# A nanobody against a PadR family regulator

A tryptophan on a β-strand was the most distinctive residue of this site, which also took in neighboring helices and loops. The target was a PadR family transcriptional regulator from Myxococcota, and the binder was a 118-residue nanobody. Every structure and change in binding described here was predicted, and none was measured.

Target sequence: MQDDLHKEASAWRSQLRKGTLELAVLLLLRRGRRYGLEIVDVLNEAGLGISEGSIYPLLSRLKAEKKVTTEWVQAEAGHAHKYYELTDHGRQTCSLLLEAWRDYVAAFDRLAGKKG

Starting nanobody: EVQLQASGGGLVQPGGSLRLSCAASGISVRRIDTSWYRQAPGKQREVVATISPSGAAEYQDSVEGRFTISRDMAKNTVYLQMNSLKPEDTAVYFCNAYYSAGGGRSYWGQGTQVTVSS

Numbering runs sequentially along each chain and follows no antibody scheme. Edited positions always belong to the binder.

## CDR2 and its neighbors, from target E52 to H79

Step 1 combined D to G at position 33, S to T at 52, S to Y at 54 and Y to T at 59. Binder D33, in CDR1, had hydrogen-bonded to target H79. In CDR2, S52 had grazed target L37, S54 had hydrogen-bonded to target E52, and the Y59 backbone to target K82. The variant's predicted affinity sank far below that of the starting design. No reliable pose emerged, so the loss could not be traced to any one edit.

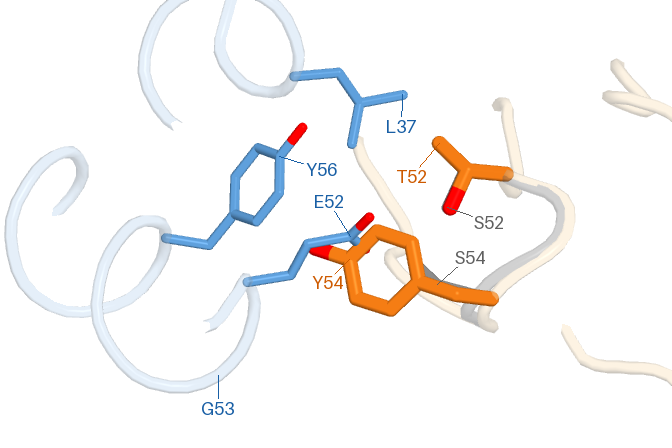
S to Y at 54 and S to T at 52, laid onto the earlier pose, with old side chains gray, new ones orange, and target L37, E52, G53 and Y56 blue. In every panel, a dashed line is a polar contact in that particular model; the text counts only contacts that most of the models share.

Step 2 changed E to D at position 58, where the glutamate had rested against target Y56, W72 and K82 and hydrogen-bonded to target Y84. The variant showed far poorer predicted binding and could not be placed with confidence. Aspartate keeps the charge but is one carbon shorter, which suggested that reach mattered here.

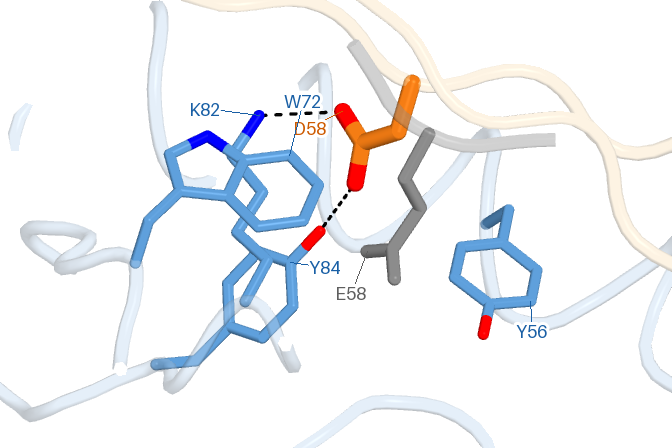
E to D at 58, with target Y56, W72, K82 and Y84.

Step 3 made D to A at position 33, S to D at 54, N to T at 96 and Y to P at 98. Binder D33 and Y98 had lain against target H79, S54 had bonded to target E52, and N96 had brushed target A77 and G78. With these edits, binding was expected to be much poorer. The pose was uncertain, though an acid facing target E52 and a proline in CDR3 were both plausible liabilities.

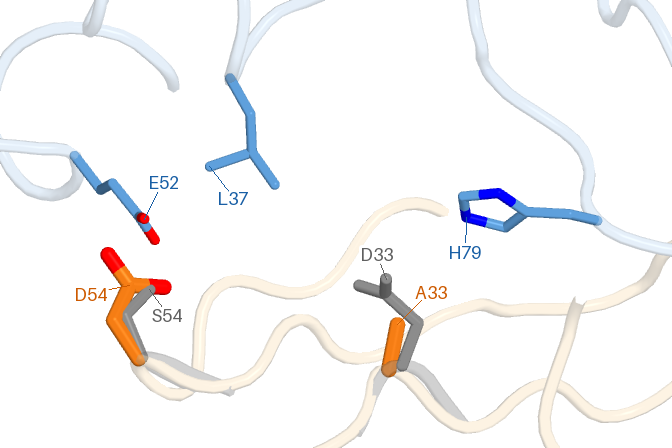
S to D at 54 and D to A at 33, laid onto the earlier pose, with target L37, E52 and H79.

Step 4 joined E to D at position 58 with S to N at 52, N to Y at 96 and S to T at 106. Binder E58 had bonded to target Y84 and S106 to the backbone of target A77, while S52 and N96 had made only glancing contact. Modelled recognition of the target was poorer. No dependable structure resulted, and the shortened acid, already harmful alone, was the likeliest cause.

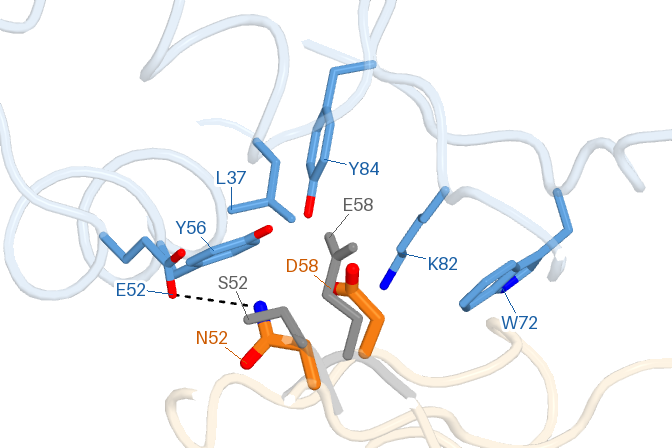
E to D at 58 and S to N at 52, with target L37, E52, Y56, W72, K82 and Y84.

Step 5 isolated S to T at position 52, where serine had just reached target L37. Swapped into the starting design, the edit left predicted binding about the same and was not kept. The threonine skimmed target E52, while binder D33 lost its bond to target H79 and binder T50 its contact with target W72. The added methyl group seemed to offer no net benefit alone.

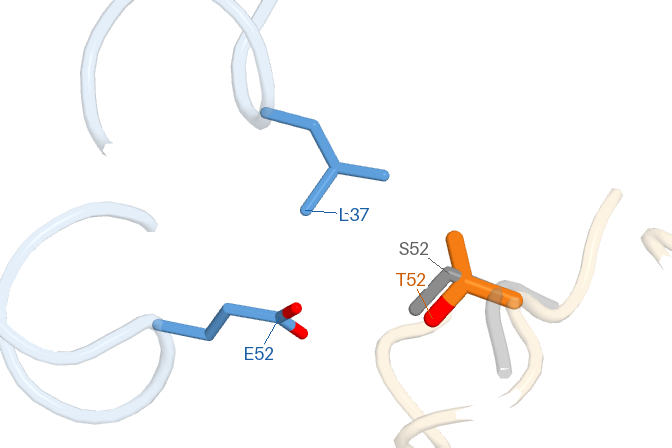
S to T at 52, with target L37 and E52.

## The helical surface around target Y56 and L37

Step 6 brought together S to T at position 52, A to F at 56, N to S at 96 and S to R at 100. Binder A56 had sat against target Y56, S52 and N96 had made marginal contacts, and S100 had no steady partner. Binding was predicted to improve, and this variant became the best design so far.

Binder F56 spread over target E52, G53 and Y56, while T52 hydrogen-bonded to target E52 and met target Y56. Binder R100 reached target L37, and S96 made no lasting contact. In the framework, Y37 gained packing and a backbone bond at target A80, although D61 and E64 lost their salt bridges to target K82. A helix glycine leaves room for a flat ring, so the phenylalanine may have helped, but its share was not isolated.

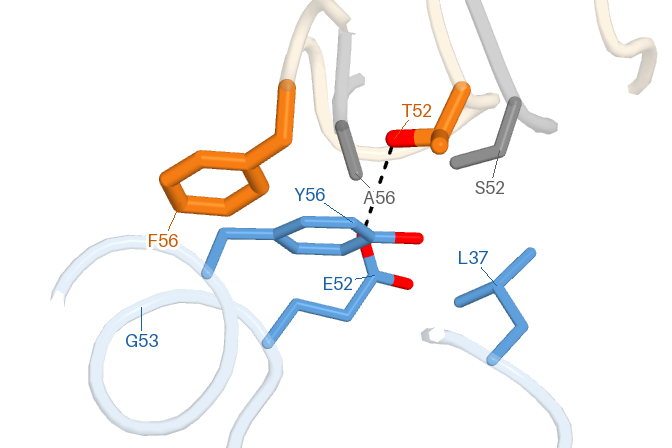
A to F at 56 and S to T at 52, with target L37, E52, G53 and Y56.

Step 7 changed F to V at position 56 and E to P at 58. The ring had covered target E52, G53 and Y56, and the glutamate had bonded to target Y84. Affinity probably fell far below that of the best design so far. There was no trustworthy pose, but valine offers less surface, and proline lacks the acid and constrains the backbone, so either could have hurt.

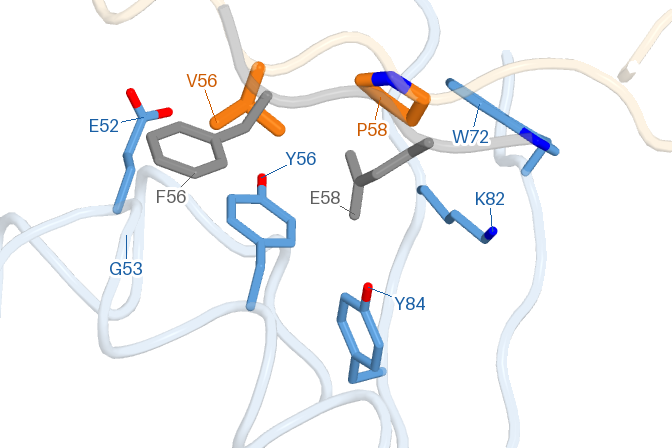
E to P at 58 and F to V at 56, with target E52, G53, Y56, W72, K82 and Y84.

Step 8 made S to T at position 35, S to W at 54, F to N at 56 and Y to R at 59. Binder S35 had grazed target H79, S54 and F56 had engaged target E52, and the Y59 backbone had bonded to target W72 and K82. The variant showed much poorer computed binding. Its placement was unresolved, leaving the lost ring at 56 as one possible cause among several.

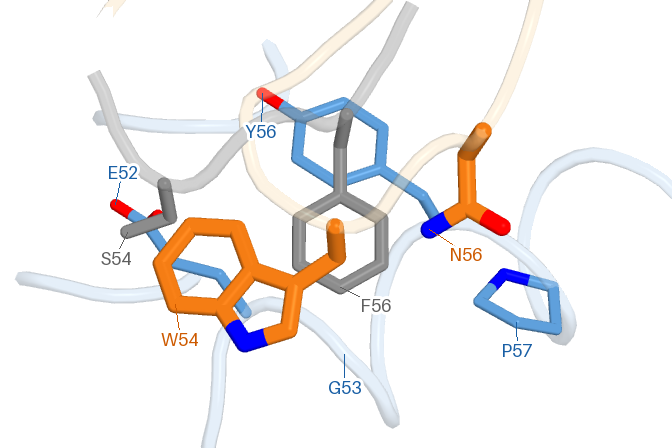
F to N at 56 and S to W at 54, with target E52, G53, Y56 and P57.

Step 9 combined F to H at position 56, Y to E at 59, Y to H at 98 and R to Y at 100. The old residues' partners had included target Y56, K82, H79 and L37, respectively. With these edits, binding was likely to be far poorer. The complex could not be modelled confidently, so contacts offered no explanation.

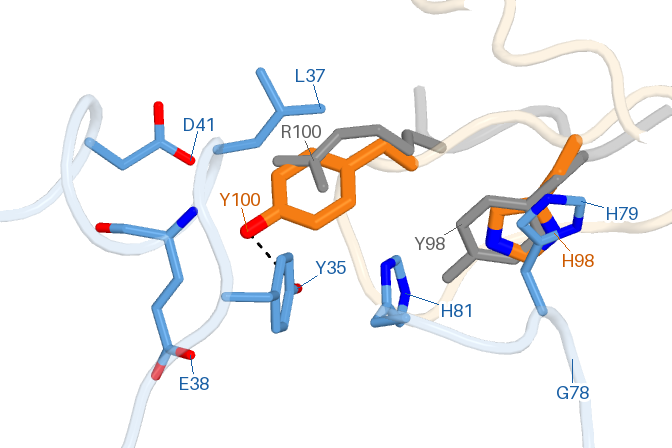
R to Y at 100 and Y to H at 98, with target Y35, L37, E38, D41, G78, H79 and H81.

## The strands carrying target W72, H81 and K82

Step 10 changed D to E at position 33 and Y to L at 59. In the step 6 design, binder D33 had only brushed target L37 and H79, and Y59 had bonded through its backbone to target W72 and K82. Predicted recognition of the target was better, and both edits were carried forward.

Binder E33 lay against target L37 and hydrogen-bonded to target H81. Binder L59 kept only the backbone bond to target K82, and the adjacent Q60 settled against target W72. The longer acid plausibly spanned a gap that aspartate could not, though the leucine may also have contributed.

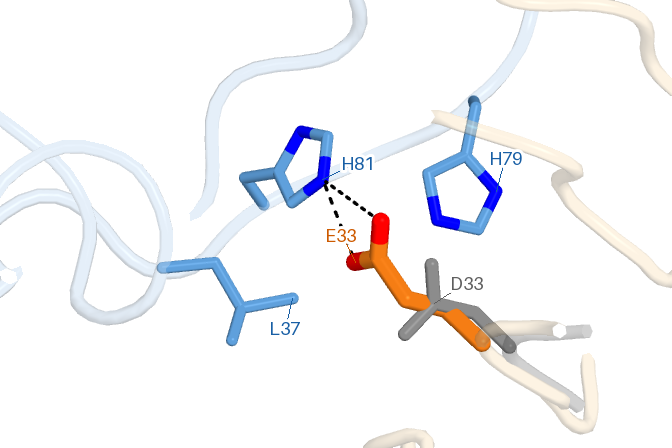
D to E at 33, with target L37, H79 and H81.

Step 11 made E to W at position 58, where glutamate had contacted target Y56, W72, K82 and Y84. Placed in the best design so far, the edit severely impaired predicted binding. Tryptophan kept all those partners, and new contacts formed elsewhere with target H79 and L37. However, binder T52, L59 and Q60 lost their holds on target L37, K82 and W72, respectively. The bulky ring may have displaced its neighbors, and it also removed a negative charge beside target K82.

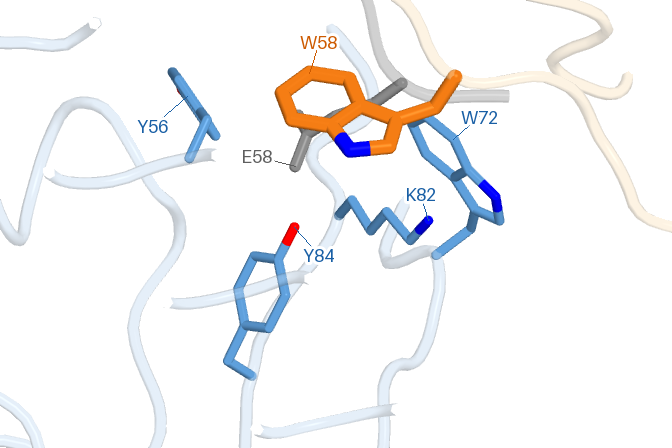
E to W at 58, with target Y56, W72, K82 and Y84.

## Binder serines facing target E52 and H79

Step 12 changed S to K at position 54, where serine had both touched and hydrogen-bonded to target E52. Binding was predicted to be essentially unchanged, and serine stayed. Lysine kept the packing but not the bond, and it formed no salt bridge, so an opposite charge apparently added little.

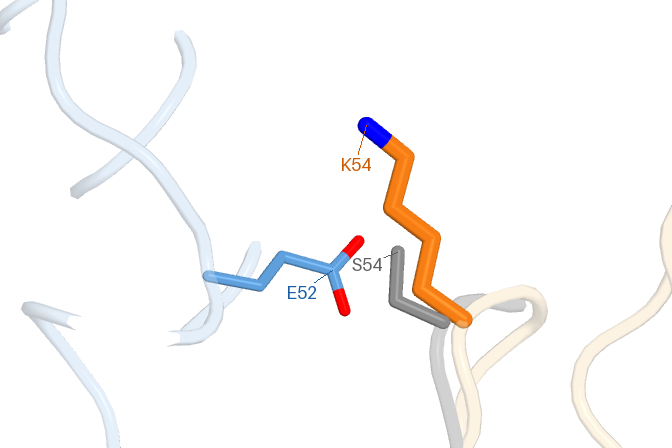
S to K at 54, with target E52.

Step 13 made S to V at position 35, which had been in faint contact with target H79. The variant's affinity probably dropped below that of the best design so far. Valine found no steady partner. Contacts with target Q74 and W72 were gained, but binder Y37 lost its bond to the target A80 backbone and binder S54 its packing against target E52. The branched, nonpolar side chain may have shifted how the framework met the strands.

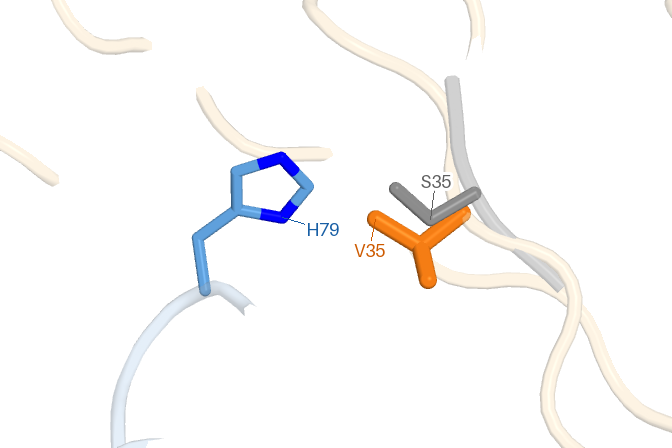
S to V at 35, with target H79.

Step 14 tried S to N at position 54, the hydrogen-bond partner of target E52. The variant showed roughly unchanged binding in the prediction and was not adopted. Asparagine reproduced both the bond and the packing, which probably explained the tie.

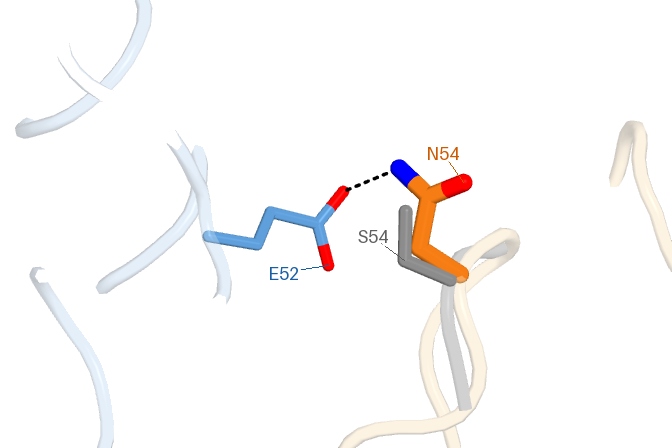
S to N at 54, with target E52.

## CDR2 between the target's helices and strands

Step 15 changed E to K at position 58, where the acid had sat among target Y56, W72 and K82 and bonded to target Y84. With this edit, binding was expected to be far poorer. Lysine still touched target W72 and K82 but lost target Y56 and Y84. Binder E33 also lost target L37 and H81, and binder T52 lost target L37. Repulsion from target K82 was a likely factor. Together, the variants at 58 suggested a need for both the length and the charge of glutamate.

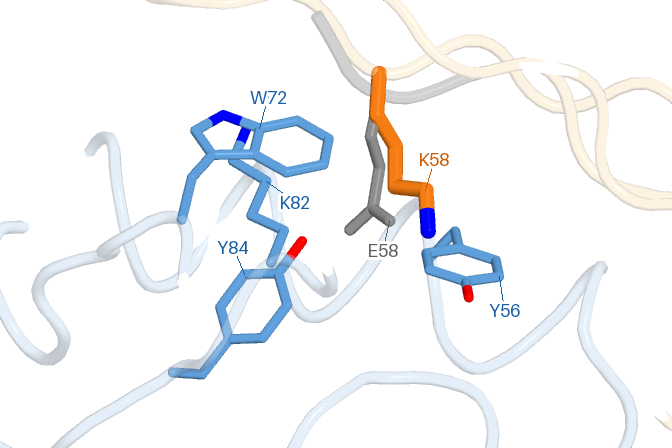
E to K at 58, with target Y56, W72, K82 and Y84.

Step 16 made T to Y at position 52, where threonine had nestled against target L37 and Y56 and hydrogen-bonded to target E52. Computed recognition of the target was much poorer. Tyrosine merely grazed target L37, and binder E33, T50 and F56 lost contacts with target H81, W72 and E52, respectively. A space that accepted serine or threonine was probably too tight for a ring.

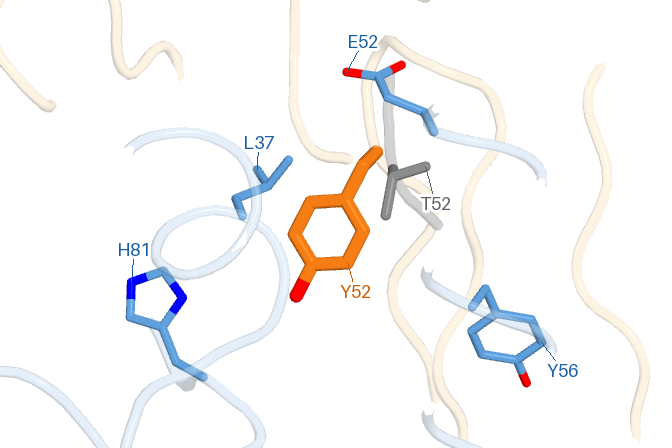
T to Y at 52, with target L37, E52, Y56 and H81.

Step 17 changed S to G at position 54, where serine had touched and bonded to target E52. Introduced into the best design so far, the edit boosted predicted binding and was kept. Glycine hydrogen-bonded to target E52 through its backbone, while binder T52 lost its packing against target L37. Since serine, lysine and asparagine had fared alike, the side chain probably contributed little, and glycine's flexibility may have let the loop present its backbone instead.

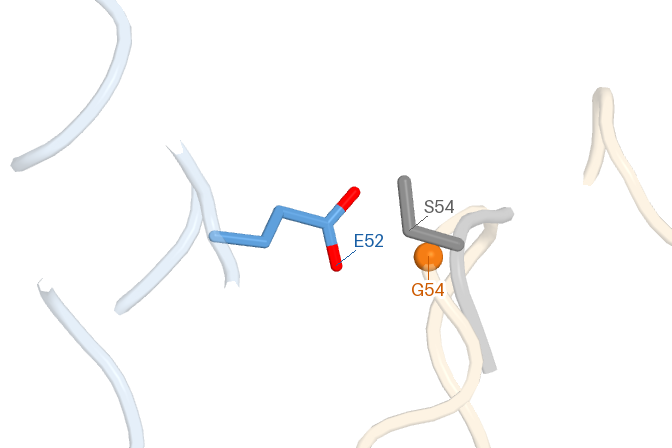
S to G at 54, with target E52.

## The whole interface

The step 17 design was the best overall, with a confidently modelled interface and predicted binding far better than at the start. It carried T52, F56, S96 and R100 from step 6, E33 and L59 from step 10, and G54.

Final nanobody: EVQLQASGGGLVQPGGSLRLSCAASGISVRRIETSWYRQAPGKQREVVATITPGGFAELQDSVEGRFTISRDMAKNTVYLQMNSLKPEDTAVYFCSAYYRAGGGRSYWGQGTQVTVSS

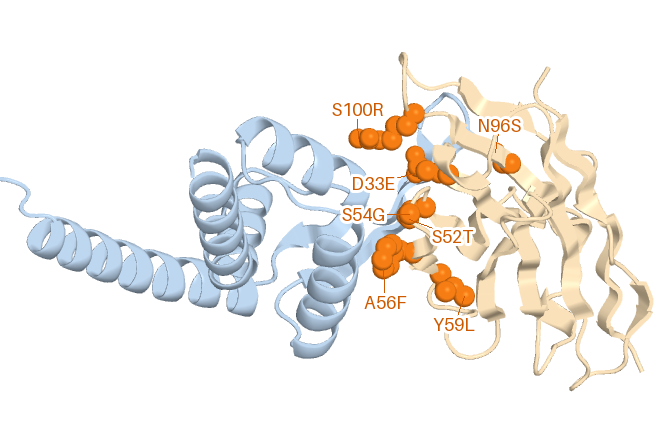
The final complex, with the target pale blue, the binder pale orange, and side chains that differ from the start as orange spheres.

The predictions most clearly favored glutamate at binder position 58, lying against target Y56, W72 and K82 and bonding to target Y84. Around target E52, they favored a small hydroxyl residue at 52 and glycine at 54. Phenylalanine at 56, glutamate at 33 and arginine at 100 were also favored, though each arrived with other edits. In the final model, that arginine touched target Y35 and L37, hydrogen-bonded to target Y35 and formed a salt bridge with target D41.

Unchanged binder residues carried much of the rest: Y37, V47, T50 and Q60 covered target W72 and A80, D61 paired with target K63, and Y98 rested on target H79 and H81. Position 59 bonded through its backbone. The predictions argued against shortening, enlarging or reversing the charge of the acid at 58, against a large ring at 52, and against valine at 35.